# Fitting a minibinder to the strands and helices of a dehydrogenase

How can a small protein satisfy a strand's polar backbone while also covering the greasy side chains around it? That is the problem posed by this site on a Terrabacteria protein related to short-chain alcohol dehydrogenases. All structures and shifts in binding described here are computed, with no measurement to confirm them.

The target sequence: MLPAGQSAPKSSLQTGSTPSRWTSPMTIDEGRRQFEVNVFGAMALTRLVLPHMQKQKWGTIVNITSMGGKIYTPLGGWYHGTKFALEALSDALRLEVAPFGIDVVVIEPGGIATEWGGIAADNLDAVSKDSAYKRQADAVSKSLRSEANSNRNSPPSVVADAIGKAVTARHPKTRYAIGFGAKPLIASRNILTDRQFDPVITRATGVPRD

The starting minibinder, 69 residues long: GYKLTTYEKEINGVKFTIKVEEYEDGRVLILLINEKTGLLLAVLFDPQTEPFVDAFLKGAKPLKVEIVN

The predicted pose of the binder on its target:
Amino acid sequence: MLPAGQSAPKSSLQTGSTPSRWTSPMTIDEGRRQFEVNVFGAMALTRLVLPHMQKQKWGTIVNITSMGGKIYTPLGGWYHGTKFALEALSDALRLEVAPFGIDVVVIEPGGIATEWGGIAADNLDAVSKDSAYKRQADAVSKSLRSEANSNRNSPPSVVADAIGKAVTARHPKTRYAIGFGAKPLIASRNILTDRQFDPVITRATGVPRD
Amino acid sequence: GYKLTTYEKEINGVKFTIKVEEYEDGRVLILLINEKTGLLLAVLFDPQTEPFVDAFLKGAKPLKVEIVN
């Protein structure tokens, strides 16, 4: 069932990037792969369950995004793009499937104590080694490692509990923003202009403003 | 193909059969099935959210493992 997906035609866009012009050290091919897995793959799996839910006139689809689907950080643009996209697709789907009695829930984790931060930092270090963006990359990498070692990050159980609430509630919320920093950062993004919010992020990540 | 692991777990007083489908690209699909009502819920994880799978399955009773081609 899932292998029946179609891929985009090959193109010359698979060739290298121009590092001095990129705000992110990742190639377009890396961005394409993130979308294939995090967006297209997610929606393909979601839609496999819809016929069963439509027949029973009830069901709940839970998509896990991130506070990074509402806010952004330097050098994380492809990741944020996939999470923003999944949020939009989830919202549209919620309207479409509501007449069938199907709920769509988005869970937006903030700072959660996992190994992800260290892995992301290692990957960033590797791809940015000779980049014009190395100074920014070093700051972001340090921030990711500091967060990974922080006692302020929430335990993964807060995500598990939110899923449990969503799948057992008669009327689940459309969103659960949970974990360290999620609610205040999302709220700030909704209230502040871009120029007001950018310093919040550059300060939080330690990215040089000069 | 994917690896399918079947669990049993009670969540907030509701007993579910939980089918966990792990794909080679790091995606994980979790299906929760209540055998009496036919209730079907789907939770989707990607490689960055995969660590949340272990937290969600804590306390679940494993029933079987199989490879689906």
């Amino acid at each position: 069932m899932l292998p029946a997906g179609q891929s985009a035609p090959k193109s010359s866009l698979q060739t290298g990037s121009t590092p001095s012009r990129w705000t992110s050290p990742m190639t377009i091919d890396e961005g394409r792969r993130q979308f294939e897995v995090n967006v297209f793959g997610a929606m393909a799996l979601t839609r496999l369950v819809l016929p069963h839910m439509q027949k029973q006139k009830w069901g709940t689809i839970v998509n896990i995004t991130s506070m990074g689907g509402k806010i952004y950080t330097p050098l994380g643009g492809w990741y944020h793009g996939t999470k923003f996209a999944l949020e939009a697709l989830s919202d549209a789907l919620r309207l479409e499937v509501a007449p069938f009695g199907i709920d769509v829930v988005v869970i937006e984790p903030g700072g959660i104590a996992t190994e992800w931060g260290g892995i992301a930092a290692d990957n960033l270090d590797a791809v940015s080694k000779d980049s014009a963006y190395k100074r920014q990359a070093d700051a972001v990498s340090k921030s990711l490692r500091s967060e990974a070692n922080s006692n302020r990050n929430s335990p993964p159980s807060v995500v598990a509990d939110a899923i449990g609430k969503a799948v057992t509630a008669r009327h689940p919320k459309t969103r659960y923003a949970i974990g360290f920093g999620a609610k205040p950062l999302i709220a700030s993004r909704n209230i502040l202009t871009d120029r007001q919010f950018d310093p919040v992020i550059t300060r939080a990540t330690g990215v040089p403003r000069d | 193909g994917y690896k399918l692991t079947t669990y049993e777990k009670e969540i907030n007083g509701v007993k579910f059969t939980i089918k966990v489908e792990e794909y080679e690209d790091g995606r994980v699909l979790i299906l929760l099935i209540n055998e009496k009502t036919g209730l079907l819920l789907a939770v989707l994880f990607d490689p960055q959210t995969e660590p949340f799978v272990d937290a969600f399955l804590k306390g679940a009773k494993p029933l079987k493992v199989e490879i689906v081609n």

The binder pairs its fourth strand with a target strand and rests its helix nearby. Each variant makes one change to the working design, the best design so far.

## The sheet and the helix beside it

What happens when L32N puts an amide on the binder's third strand? The change is predicted to diminish binding sharply. Leucine rests against target V167, whereas asparagine finds no lasting partner, and the backbone hydrogen bond from binder L44 to target V62 also disappears. A polar group probably suits this nonpolar spot poorly, and L32 stays.

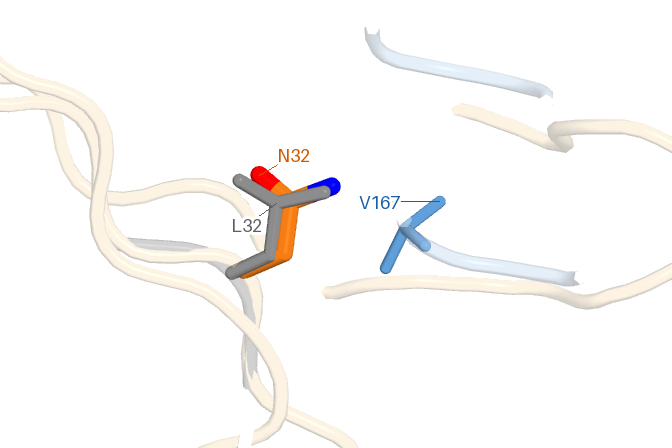
L32N is shown beside target V167, with the old side chain gray, the new one orange and the target blue. These views use one predicted model apiece and draw its polar contacts as dashes; the description keeps to bonds found in a majority of the models.

Does L44I, which only moves a branch point on the fourth strand, matter? The modelled interface improves greatly, and this becomes the working design. Leucine touches target L45; isoleucine reaches target A42, L45 and T46 while keeping the backbone bond to V62. Branching nearer the backbone suits strands and seems to fit this target helix more closely.

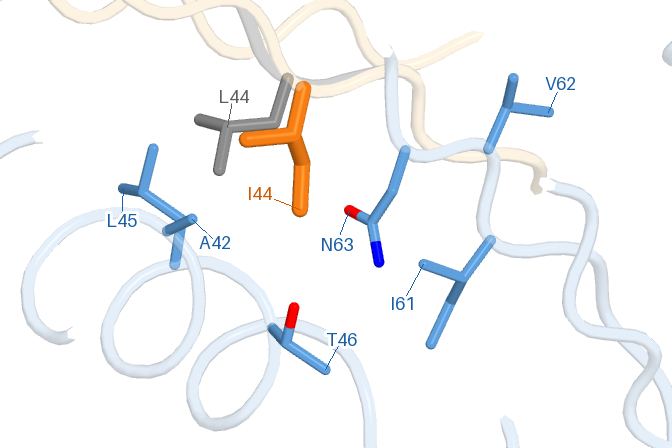
L44I is shown with target A42, L45, T46 and V62.

How does F52M, in the binder's helix, fare? It is expected to hurt badly, so F52 remains. Phenylalanine lies against target P109, I112, T114 and V159, and methionine keeps all but T114. A flexible chain may fill this space less well than a flat ring, though contacts also rearrange along the binder's sheet.

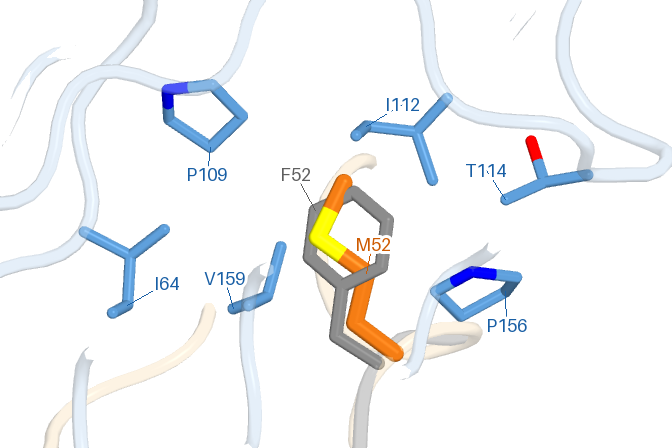
F52M is shown among target P109, I112, T114 and V159.

What about A42L, in the middle of the fourth strand? The modelled interface deteriorates severely. Alanine touches target V49 and forms backbone hydrogen bonds with target T60 and V62, while leucine only grazes V62. The added bulk appears hard to accommodate where the two chains meet.

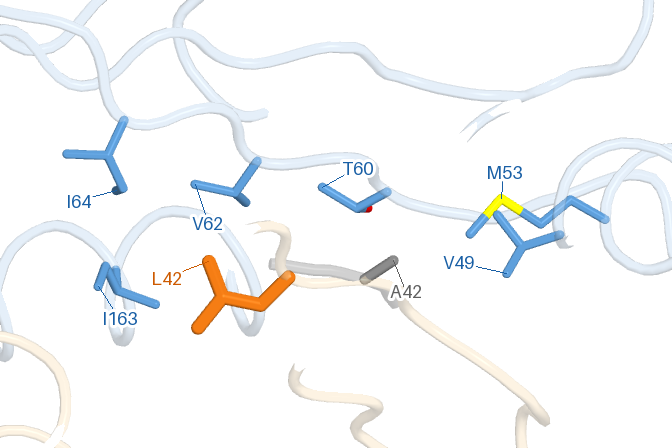
A42L is shown with target V49, M53, T60 and V62.

## The pairing strand and its flanking loops

What does T37D do in the loop before that strand? It is predicted to diminish binding and is set aside. Both residues touch target W58, but the binder repositions, and its I11 loses target G164 and T168. The local contact alone does not explain the result.

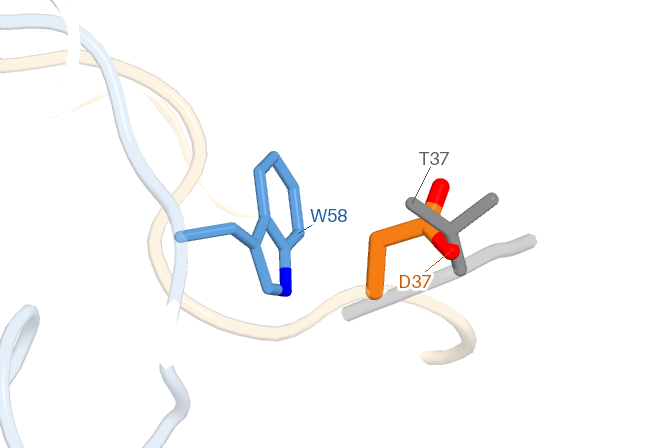
T37D is shown next to target W58.

How does an unbranched side chain behave in A42M? This variant is expected to hurt greatly. Like leucine, methionine merely brushes target V62, giving up alanine's contact with target V49 and its backbone bonds to T60 and V62. Flexibility apparently cannot make up for size, so alanine stays.

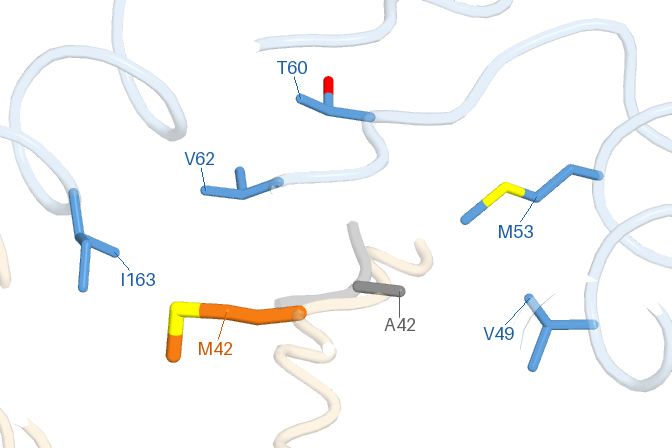
A42M is shown with target V49, M53, T60 and V62.

And D46T, which removes a charge from the loop after the strand? It is predicted to boost binding and joins L44I in the working design. Aspartate touches target N38 and forms a salt bridge with target K83. Threonine gives up the bridge, but hydrogen-bonds to N38 and also touches target A42. Its hydroxyl and methyl groups may match this mixed surface better than a charge that is costly to take out of water.

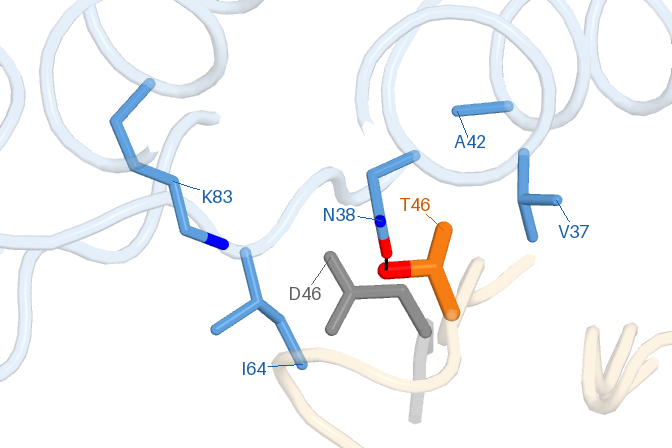
D46T is shown with target N38, A42 and K83.

## Against the target's helices

What follows from L29N on the third strand? The modelled interface deteriorates markedly, and leucine is retained. Leucine spans target L45 and V49, whereas asparagine reaches only L45. The binder also shifts, and its R27 loses a hydrogen bond to the backbone of target G41. Nonpolar packing here probably helps seat the sheet.

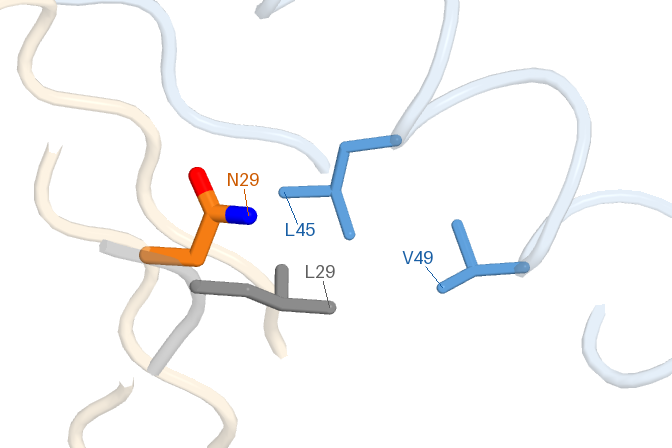
L29N is shown beside target L45 and V49.

How does the binder's helix respond to F56S? The change is expected to hurt and is not adopted. Phenylalanine leans on target I163, while serine scarcely reaches that residue or target A160. With no other contacts changing, the lost hydrophobic cover is the likely cause.

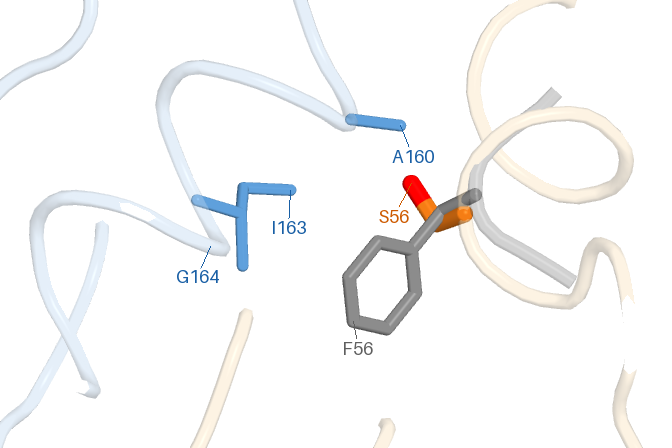
F56S is shown with target A160, I163 and G164.

What does a ring on the first strand, I11F, bring? Predicted binding is about the same, so isoleucine stays. Isoleucine touches target G164 and T168; phenylalanine keeps only G164, and binder N12 loses its hydrogen bond to that glycine's backbone. This edge seems to tolerate some rearrangement.

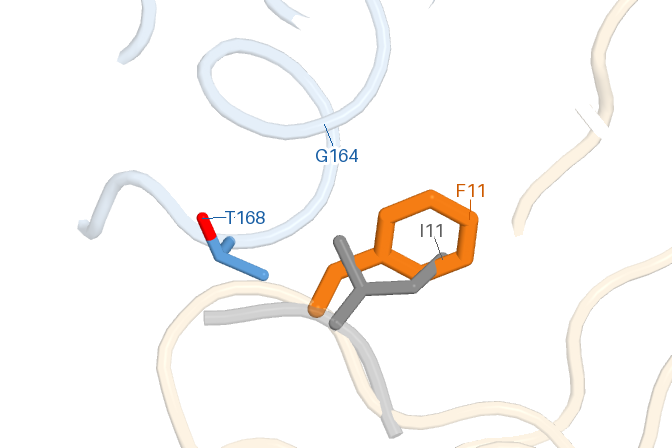
I11F is shown beside target G164 and T168.

## Near the target's amino terminus

What if E50Q neutralizes a charge on the binder's helix? The modelled interface is essentially as good as before. Glutamate touches and hydrogen-bonds to target S11, while glutamine has no persistent contact. That bond may be worth little where water can replace it.

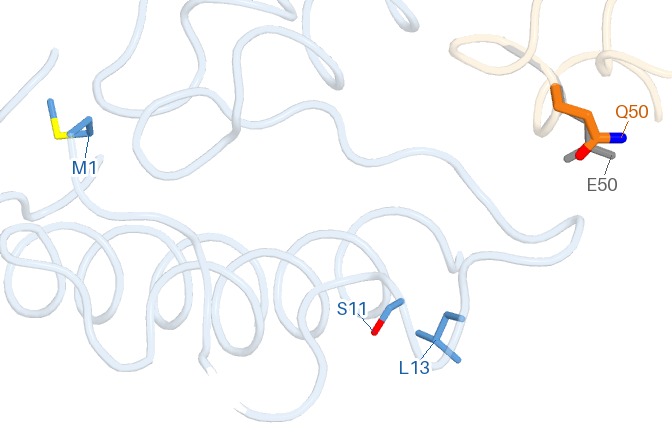
E50Q is shown with target M1, S11 and L13.

Does shortening the same side chain with E50S make a difference? Predicted binding again holds level. Serine also lets go of target S11, so both variants suggest that the contact is dispensable. Neither is carried forward.

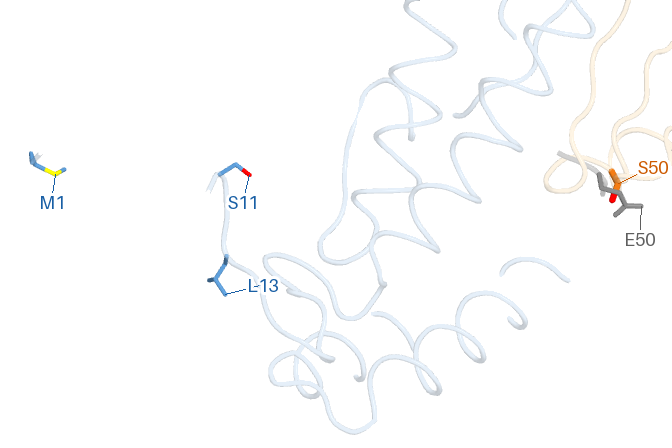
E50S is shown with target M1, S11 and L13.

What about E22Q on the second strand? It is expected neither to help nor to hurt appreciably, and E22 stays. Glutamate rests against target L2, while glutamine makes no stable contact. This terminal stretch of the target may be too mobile to offer much grip.

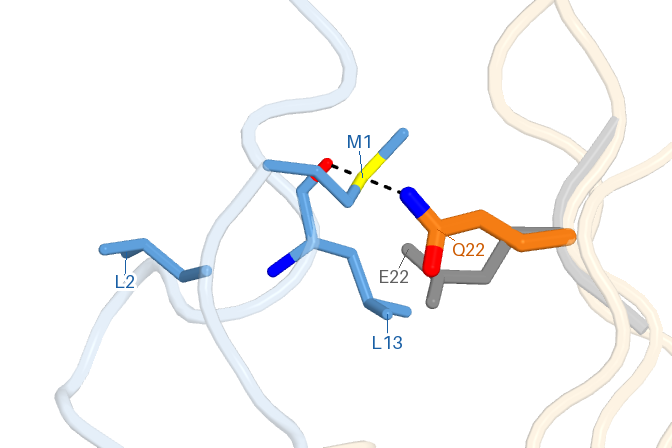
E22Q is shown with target M1, L2 and L13.

## Across the sheet and out to the helix

What comes of F16I, which swaps one hydrophobic residue for another on the second strand? It is predicted to diminish binding steeply, so the ring stays. Phenylalanine reaches target T168, but isoleucine has no regular partner. Binder V43 and F45 also lose target I163, and binder I44 loses target T46, suggesting that the ring supports packing beyond its own contact.

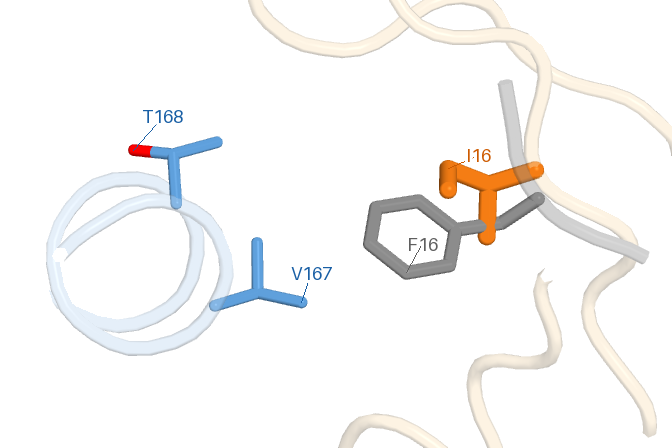
F16I is shown beside target V167 and T168.

How does A42L fare now that the working design carries D46T? Once more the modelled interface deteriorates severely. This time leucine keeps alanine's contact with target V49 and the backbone bonds to T60 and V62, but the binder moves: its L29, L39 and L40 lose their packing against target V49, Q56 and H52, respectively. Extra bulk here seems to cost either the strand pairing or the fit around it, and alanine remains.

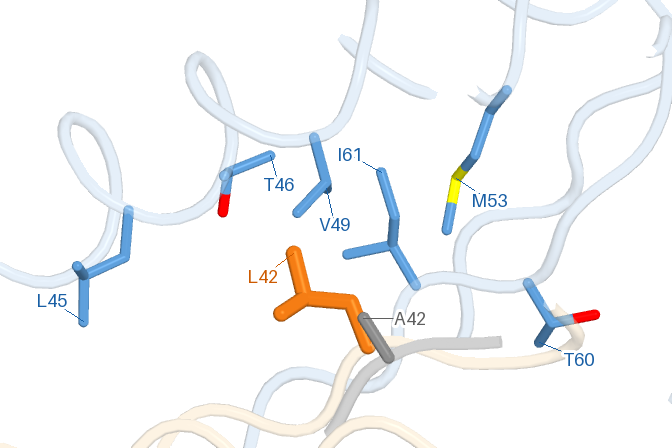
A42L is shown among target L45, T46, V49, M53 and T60.

What happens when L41E places a charge one position earlier? It is expected to hurt, so leucine is kept. Leucine touches target W58, T60 and V167. Glutamate still touches W58 and adds a hydrogen bond to it and a backbone bond to T60, but loses V167. The binder shifts, and its L29 and A42 both leave target V49. The new bonds apparently do not repay the disturbed packing.

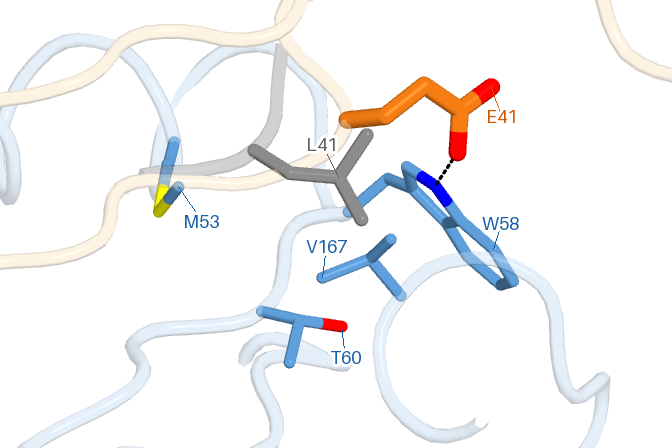
L41E is shown with target W58, T60 and V167.

And what of a charge on the binder's helix, A55E? Predicted binding hardly moves, and the working design stands. Alanine touches target P156, and glutamate touches both P156 and S157. There appears to be room here, perhaps because the charge can remain in water.

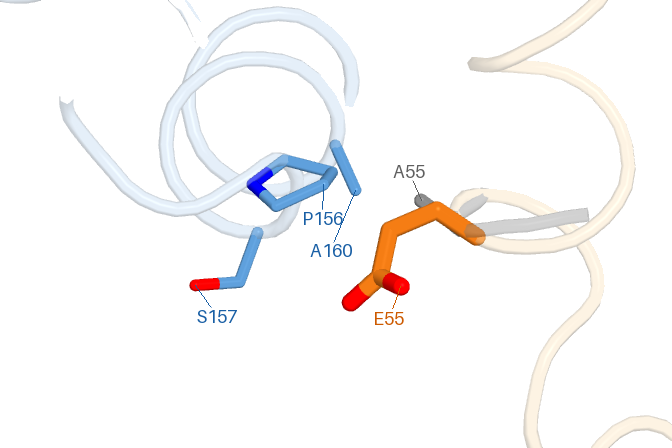
A55E is shown with target P156, S157 and A160.

## The interface as a whole

The best design carries L44I+D46T, a pair predicted to boost binding greatly over the start, and its interface is modelled with confidence.

Its sequence: GYKLTTYEKEINGVKFTIKVEEYEDGRVLILLINEKTGLLLAVIFTPQTEPFVDAFLKGAKPLKVEIVN

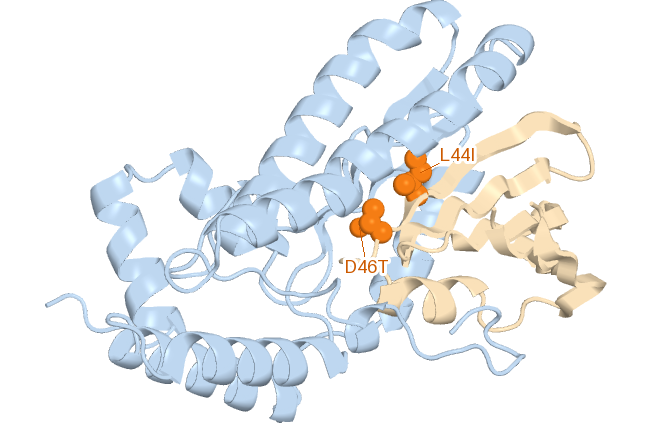
The final complex shows the target in pale blue and the binder in pale orange, with the L44I+D46T side chains as orange spheres.

So what does this target want? The predictions favor a binder strand paired with target T60 and V62, with a small alanine at binder position 42 and a beta-branched isoleucine at 44. At binder position 46 they prefer threonine, which meets target N38 and A42, to a salt-bridging aspartate. Around that strand they favor leucines at binder positions 29, 32 and 41, covering target L45, V49, W58 and V167, and phenylalanines at binder positions 16, 52 and 56.

Binder positions 11, 22, 50 and 55 accept the substitutions tried, with no clear predicted gain. The predictions argue against bulk at 42, polar or charged replacements for those leucines, aspartate at 37, and giving up the rings at 16, 52 or 56.